# Reshaping a minibinder for a Snodgrassella LprI-like protein

A phenylalanine lies among the charged side chains of this helical site, offering a binder an oily ring to lean on. It belongs to our target, a lysozyme inhibitor LprI-like N-terminal domain-containing protein from Snodgrassella.

Target sequence: MSIIKYFGICLFTYLPLSALAAQTVTIASEWDLRMECSNSTPSEAEMTRCLKAKALKSQKELQNTEEKLIKKISKWDEDPSYINIAKANLTAANKEFIKYRDAQCKFNYSLGGGAIENALEMLLFSCIAELNNRRNQQLINLMSYISIK

Starting 64-residue minibinder: MTQKEEARRIFWGNTFLFREFYYHDLSFAGKEPSSESSFEEFLEWFAKELKEYYGLDVSKEDLR

A model of the two together, with the target as the first chain:
């Protein structure tokens, strides 16, 4: 609860709604996700379970968005050659994102060193959730480029 | 796309992530992961996850 957040919202109600909407999309950080789970559970084991649920949800949402984007590209109002190129490039980019996410989150996990299993999993699952959610929003933002037939 | 094709798309490429979810579920239930020969148990677990979270009704054989 921040008075600044309320003042920011009030201030933005005098701005164009489209500009406000474009400026307010935020992705919860690893820290934000940990705080959300910390606020809702009394133990590290339950906190880790909460973060696993967020990571799983992020994965399902990302894969749904990937499917929707491929289907939208298939209906794109362009020649089939450009449709095929875009689909191939999206498929390749999605594979590279997975490689990056897994490598980054393995690194985050290793920063836990000799910590207990729950602490290591919190590093891993919060990393997965944040990166998936950022990628998901990136793909959502690109859907407006595609005019369908 | 068939349910089998969609299940394989969801699964393949993301095995690191889903194995970590599987290991967490075992630990939370007070279990230990078995040897690497327990890949079949992982596939059975994942088929249940596909049904529960993705609404896909596939077998572990469809995931190979």
């Amino acid at each position: 609860m921040s008075i600044i957040k309320y003042f920011g919202i009030c201030l933005f109600t005098y701005l164009p709604l489209s500009a406000l909407a474009a400026q307010t999309v935020t992705i919860a950080s690893e820290w934000d996700l940990r705080m959300e789970c910390s606020n809702s559970t009394p133990s590290e084991a339950e906190m880790t379970r909460c973060l696993k649920a967020k990571a799983l949800k992020s994965q399902k949402e990302l894969q749904n968005t990937e499917e929707k984007l491929i289907k939208k590209i298939s209906k794109w109002d362009e020649d089939p050659s450009y449709i095929n190129i875009a689909k191939a490039n999206l498929t390749a980019a999605n594979k590279e994102f997975i490689k990056y996410r897994d490598a980054q989150c393995k690194f985050n996990y290793s920063l836990g060193g000799g910590a207990i299993e729950n602490a290591l999993e919190m590093l891993l699952f919060s990393c997965i959730a944040e990166l998936n959610n950022r990628r998901n929003q990136q793909l959502i933002n690109l859907m407006s480029y595609i005019s369908i037939k | 796309m068939t349910q089998k094709e969609e299940a394989r798309r969801i699964f393949w490429g993301n095995t690191f992530l889903f194995r970590e979810f599987y290991y967490h579920d075992l630990s939370f239930a007070g279990k230990e992961p078995s040897s690497e020969s327990s890949f079949e148990e992982f596939l059975e677990w994942f088929a249940k996850e596909l049904k529960e979270y993705y609404g896909l009704d596939v077998s572990k054989e469809d995931l190979r």

Every structure and outcome here is computed, with nothing measured at the bench. Each trial is compared with the parent, the best design so far. Substituted residues are the binder's, and the partners they touch are the target's.

## Phe21 to Trp

What would you expect Phe21 to Trp to do to binding? Probably weaken it greatly. On helix 1, Phe21 nestles against Lys52, Ala55, Leu56 and Phe125. The variant has no reliable pose, suggesting that the larger ring does not fit.

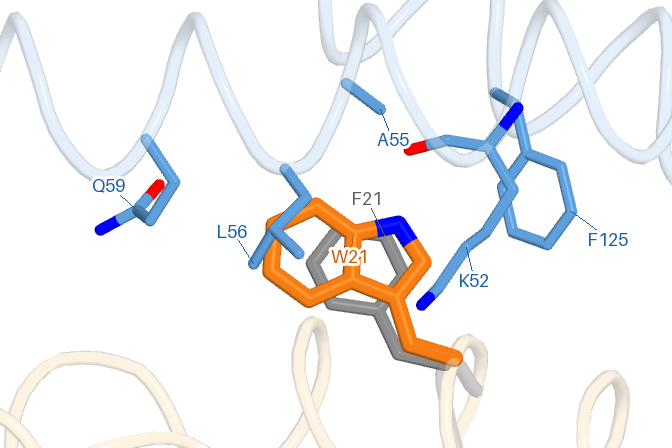
Phe21 to Trp on the parent's pose, with the old side chain gray, the new orange, and target residues including Leu56 and Phe125 blue. Here and below, any dashes link polar atoms that lie close in one sampled model; the text counts only contacts that most of the models share.

## Phe28 to Tyr, Tyr53 to His

Consider this pair: does it raise, lower or preserve predicted binding? It raises it, and both are carried forward. Tyr28 keeps the contact with Arg49 and adds packing and a hydrogen bond to Glu46, presumably through its hydroxyl. On helix 2, His53 still touches Leu56 and gains a backbone hydrogen bond with Lys60, while binder Tyr54 loses its bond to Gln63. Either substitution could explain the gain.

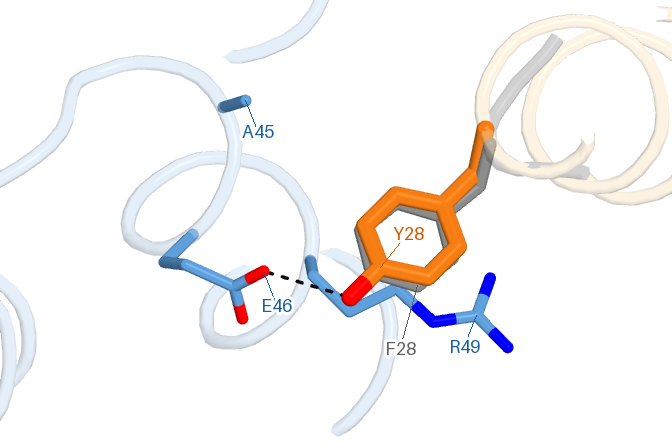
Phe28 to Tyr beside target Glu46 and Arg49.

## Leu17 to Tyr, His53 to Asp

Is this variant an improvement or a regression? A large predicted regression, with no convincing placement. Tyrosine may crowd Leu17's space against Gln59 and Ile128, or aspartate may sit poorly against oily Leu56.

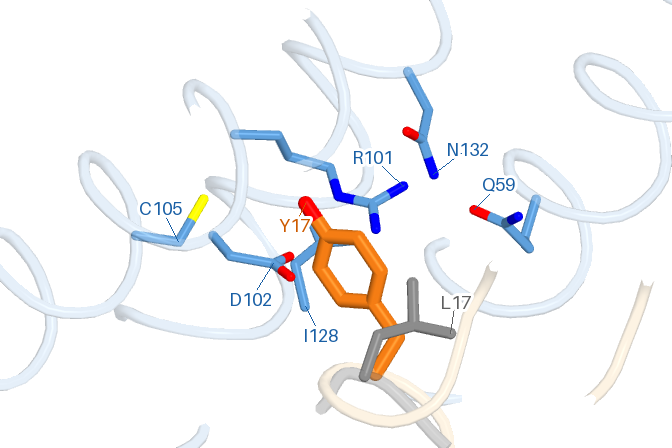
Leu17 to Tyr on the parent's pose, near target Gln59 and Ile128.

## Phe21 to Tyr, His53 to Leu

Do these substitutions raise predicted binding? They don't; it falls sharply, and the pose becomes uncertain. One adds a hydroxyl near target Phe125, and the other removes a polar ring beside Lys60. This trial cannot separate them.

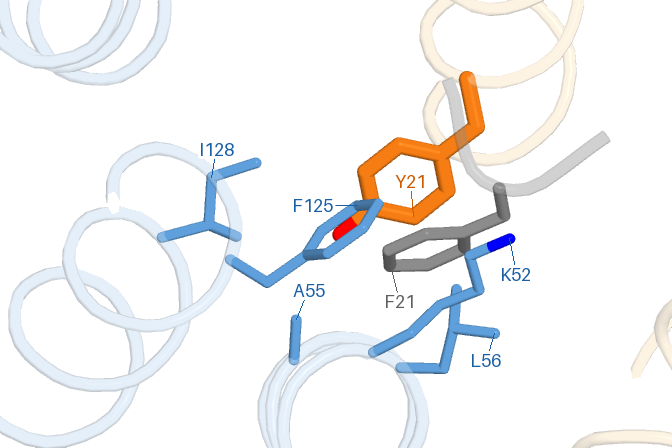
Phe21 to Tyr beside target Leu56 and Phe125.

## Ile10 to Thr

How would you describe the impact of Ile10 to Thr? Strongly negative, most likely, with no dependable pose. Ile10 makes a backbone hydrogen bond with Gln63, which threonine could also make, so the contacts do not explain the loss.

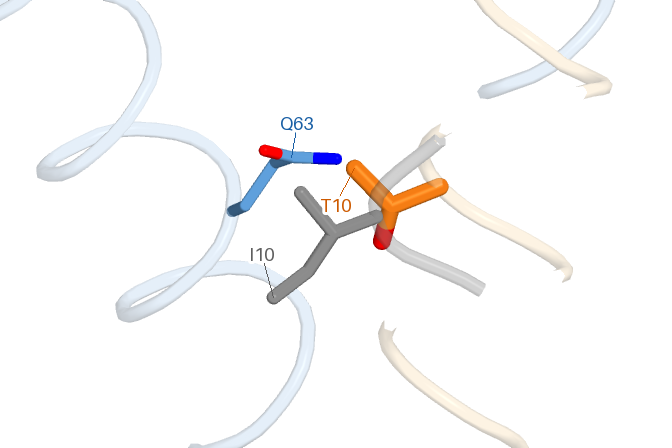
Ile10 to Thr on the parent's pose, near target Gln63.

## Phe21 to Ala, His24 to Arg

What should this pair do to binding? Probably weaken it severely, as no clear complex emerges. Alanine removes Phe21's ring. Arginine may disrupt His24's packing against Thr48, Lys52 and Phe125 and its hydrogen bonds to Arg49 and Glu121.

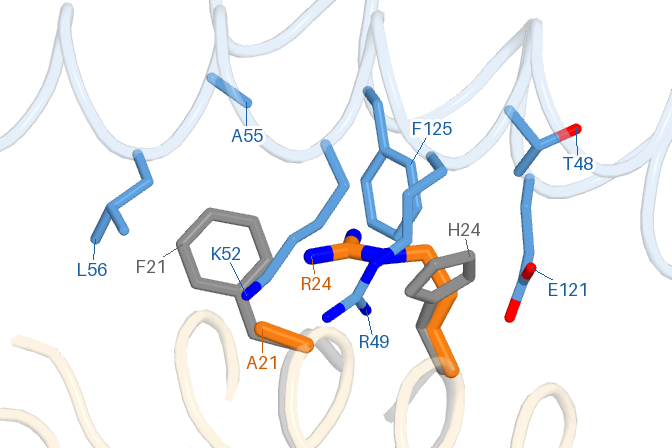
Phe21 to Ala and His24 to Arg on the parent's pose, near target Arg49, Glu121 and Phe125.

## Arg9 to His, Phe16 to Tyr

Does this combination raise, lower or preserve modelled binding? It lowers it. The shorter His9 loses the salt bridge to Glu67, while Tyr16 keeps Asp102 and Lys106 but lets go of Leu124. Target Gln63 also trades its hydrogen bond with binder Ile10 for one with binder Tyr54.

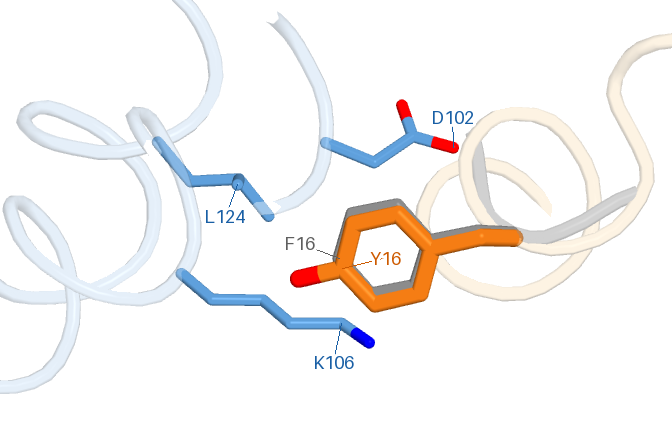
Phe16 to Tyr beside target Asp102, Lys106 and Leu124.

## Asp25 to Glu, Glu32 to Asp

Is this exchange an improvement or a regression? A steep regression in the prediction, which settles on no pose. Asp25 forms salt bridges with Arg49 and Lys52, whereas Glu32, in a loop, has no steady partner. Charge is preserved, so side-chain length may matter.

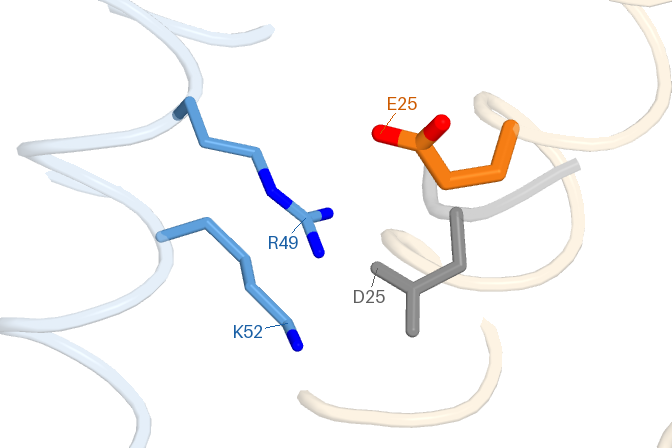
Asp25 to Glu on the parent's pose, near target Arg49 and Lys52.

## Ser27 to Arg

Does Ser27 to Arg raise predicted binding? It does, and it joins the parent. Serine makes no lasting contact, but arginine lies against Glu117 and forms salt bridges with both Glu117 and Glu121. Its reach and positive charge appear well matched to this acidic patch.

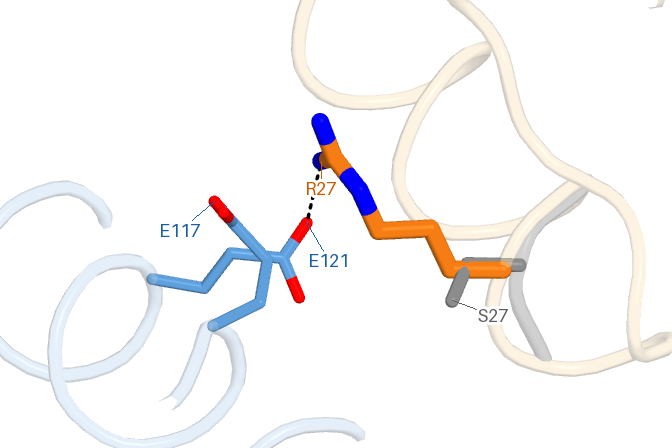
Ser27 to Arg beside target Glu117 and Glu121.

## Arg9 to Glu, Tyr28 to Ile

What impact does this pair have on binding? Negative, most likely. Glu9 reverses the charge and gives up the bridge to Glu67. Ile28 loses Glu46 and only grazes Arg49, which also loses its hydrogen bond to binder His24 and its bridge to binder Asp25.

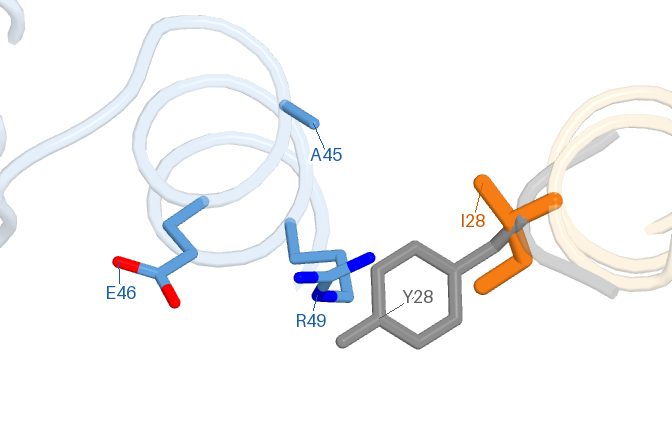
Tyr28 to Ile beside target Glu46 and Arg49.

## Asn14 to Ser, Tyr28 to Arg

What would you expect of binding here? Probably a large drop, with no trustworthy pose. Serine may be too short for Asn14's hydrogen bonds to Gln59 and Arg101, and Arg28 would bring a like charge toward target Arg49.

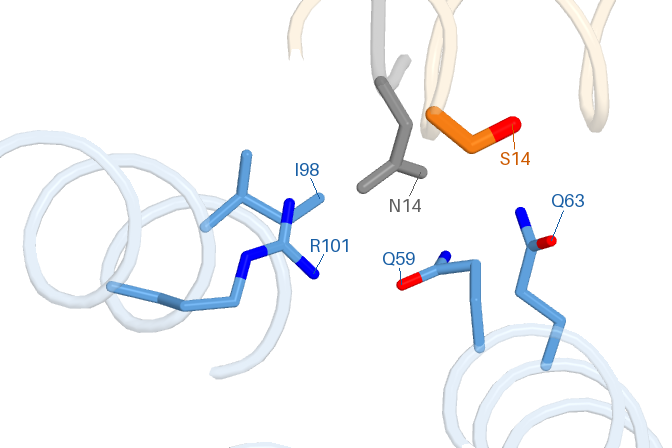
Asn14 to Ser on the parent's pose, near target Gln59 and Arg101.

## His24 to Tyr

Consider His24 to Tyr: does computed binding rise, fall or hold? It falls a long way. Tyrosine touches the same residues, but loses the hydrogen bond to Glu121 and bonds to Arg49's backbone. Elsewhere in the binder, Asp25 loses its bridge to Arg49, Phe16 leaves Leu124, and Tyr28 switches its hydrogen bond from Glu46 to Arg49. The larger ring seems to unsettle a whole polar network.

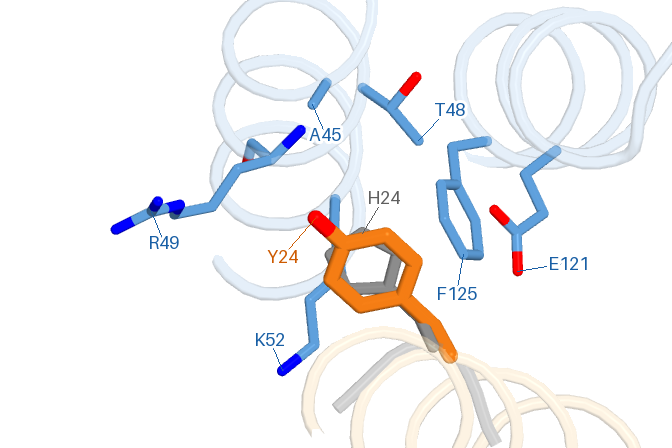
His24 to Tyr beside target Arg49, Glu121 and Phe125.

## Asn14 to Met

Is Asn14 to Met an improvement or a regression? A major predicted regression, leaving the placement in doubt. Methionine cannot reproduce the amide's hydrogen bonds to Gln59 and Arg101, which likely accounts for the cost.

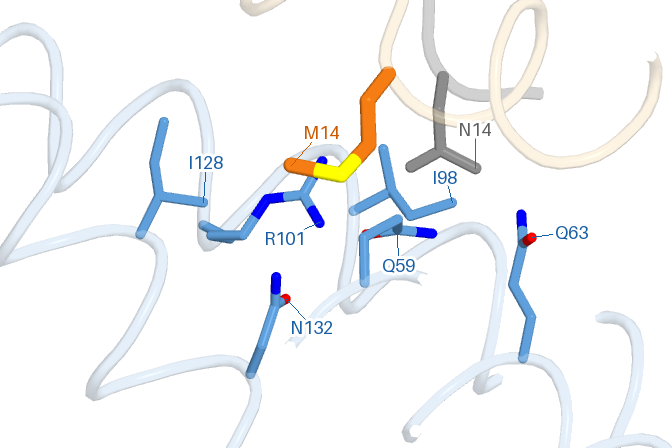
Asn14 to Met beside target Gln59 and Arg101.

## Leu17 to Glu, Phe21 to Tyr

Does this pair raise modelled binding? It doesn't; it lowers it drastically, and no credible pose remains. Both substitutions add polarity at oily contacts, position 17 beside Ile128 and position 21 beside Leu56 and Phe125.

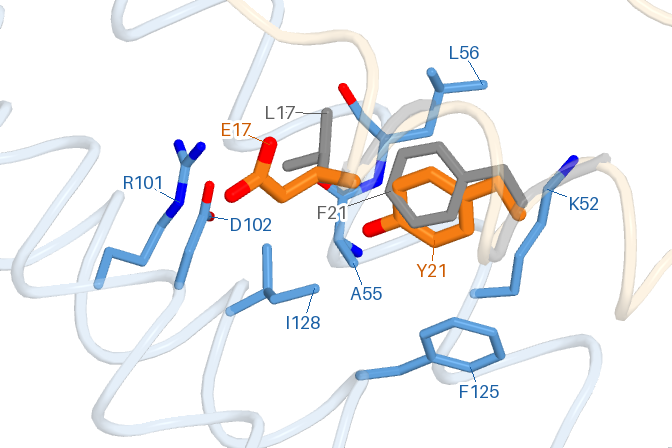
Leu17 to Glu and Phe21 to Tyr on the parent's pose, near target Phe125 and Ile128.

## Arg9 to Tyr, Asp25 to Tyr

How would you describe the impact of these tyrosines? Very negative, most likely, with the complex unresolved. Neutral rings cannot replace the salt bridges from Arg9 to Glu67 or from Asp25 to Arg49 and Lys52.

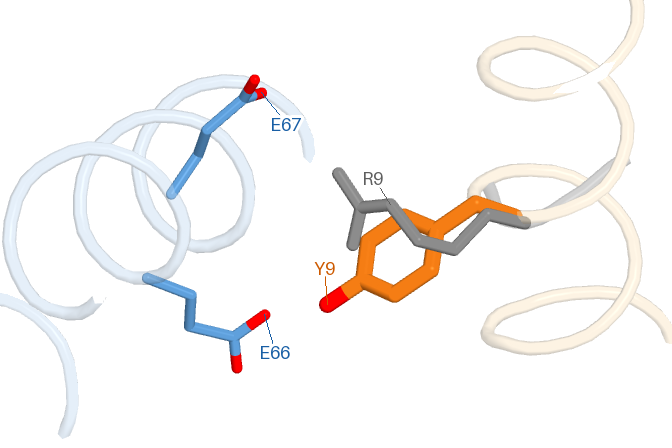
Arg9 to Tyr on the parent's pose, near target Glu66 and Glu67.

## Tyr28 to Ala, Tyr54 to Leu

What should these substitutions do to binding? Probably weaken it greatly, leaving no firm pose. In the parent, Tyr28 rests on Arg49 and hydrogen-bonds to Glu46, while Tyr54 rests on Lys60 and again bonds to Gln63. Neither replacement offers a ring or a hydroxyl.

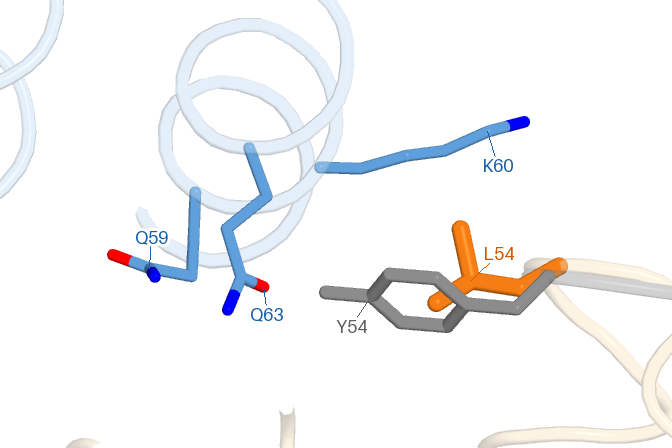
Tyr54 to Leu on the parent's pose, near target Lys60 and Gln63.

## Phe21 to Tyr

Taken alone, does Phe21 to Tyr raise, lower or preserve predicted binding? It lowers it sharply, with no reliable placement. One added hydroxyl is enough. Together with the tryptophan result, this suggests a snug, nonpolar space between target Lys52, Ala55, Leu56 and Phe125.

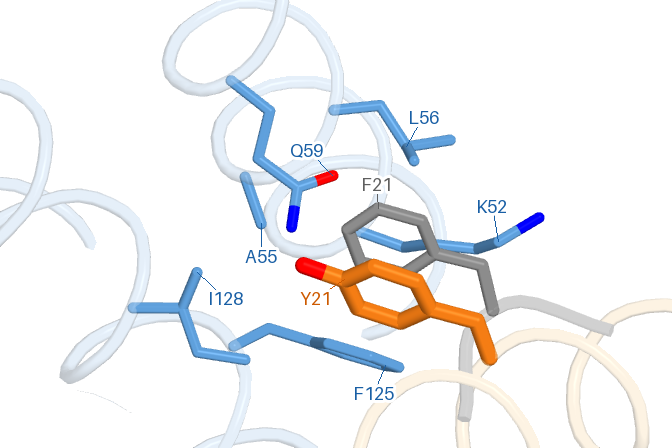
Phe21 to Tyr beside target Ala55, Leu56 and Phe125.

## Gly13 to Glu, Glu49 to Leu

Is this variant an improvement or a regression? A predicted improvement, and both are kept. Glu13 only brushes Lys95 and Ile98, and Leu49 just skims Leu56, much as their predecessors made only glancing contacts. Binder His53 and Tyr54 gain packing on Lys60 and Gln63, respectively. Replacing glycine may steady helix 1, or leucine may settle helix 2, but the direct contacts explain little.

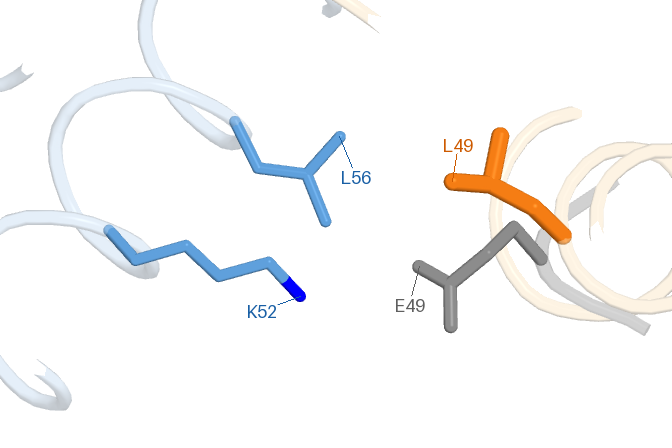
Glu49 to Leu beside target Lys52 and Leu56.

## Asn14 to Ser, Arg27 to Tyr

Do these substitutions raise computed binding? They don't; it drops steeply, and the pose is uncertain. Ser14 may fall short of Gln59 and Arg101, while Tyr27 lacks the charge to pair with Glu117 and Glu121.

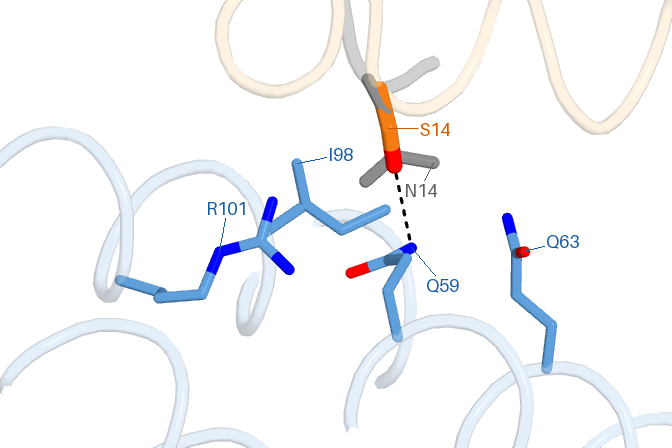
Asn14 to Ser beside target Gln59 and Arg101.

## What this target wants

The best design overall: MTQKEEARRIFWENTFLFREFYYHDLRYAGKEPSSESSFEEFLEWFAKLLKEHYGLDVSKEDLR

It carries Gly13 to Glu, Ser27 to Arg, Phe28 to Tyr, Glu49 to Leu and Tyr53 to His. It is predicted to bind far better than the start, with a confidently modelled interface.

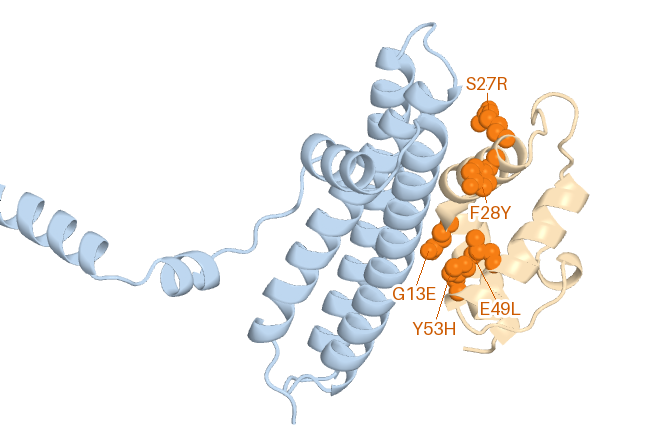
The final complex, with the target pale blue, the binder pale orange and side chains that differ from the start as orange spheres.

The predictions favor an interface carried by binder helix 1. Single substitutions give the clearest support for phenylalanine at 21 against target Phe125, histidine at 24 between Arg49 and Glu121, asparagine at 14 for Gln59 and Arg101, isoleucine at 10, and arginine at 27 for the acidic patch.

Paired substitutions suggest, less firmly, a positive charge at 9, a short acid at 25, nonpolar side chains at 16 and 17, and rings that can hydrogen-bond at 28, 53 and 54. The predictions disfavor larger rings at 21 or 24, added polarity at oily contacts, and removing the charges that pair with the target's own.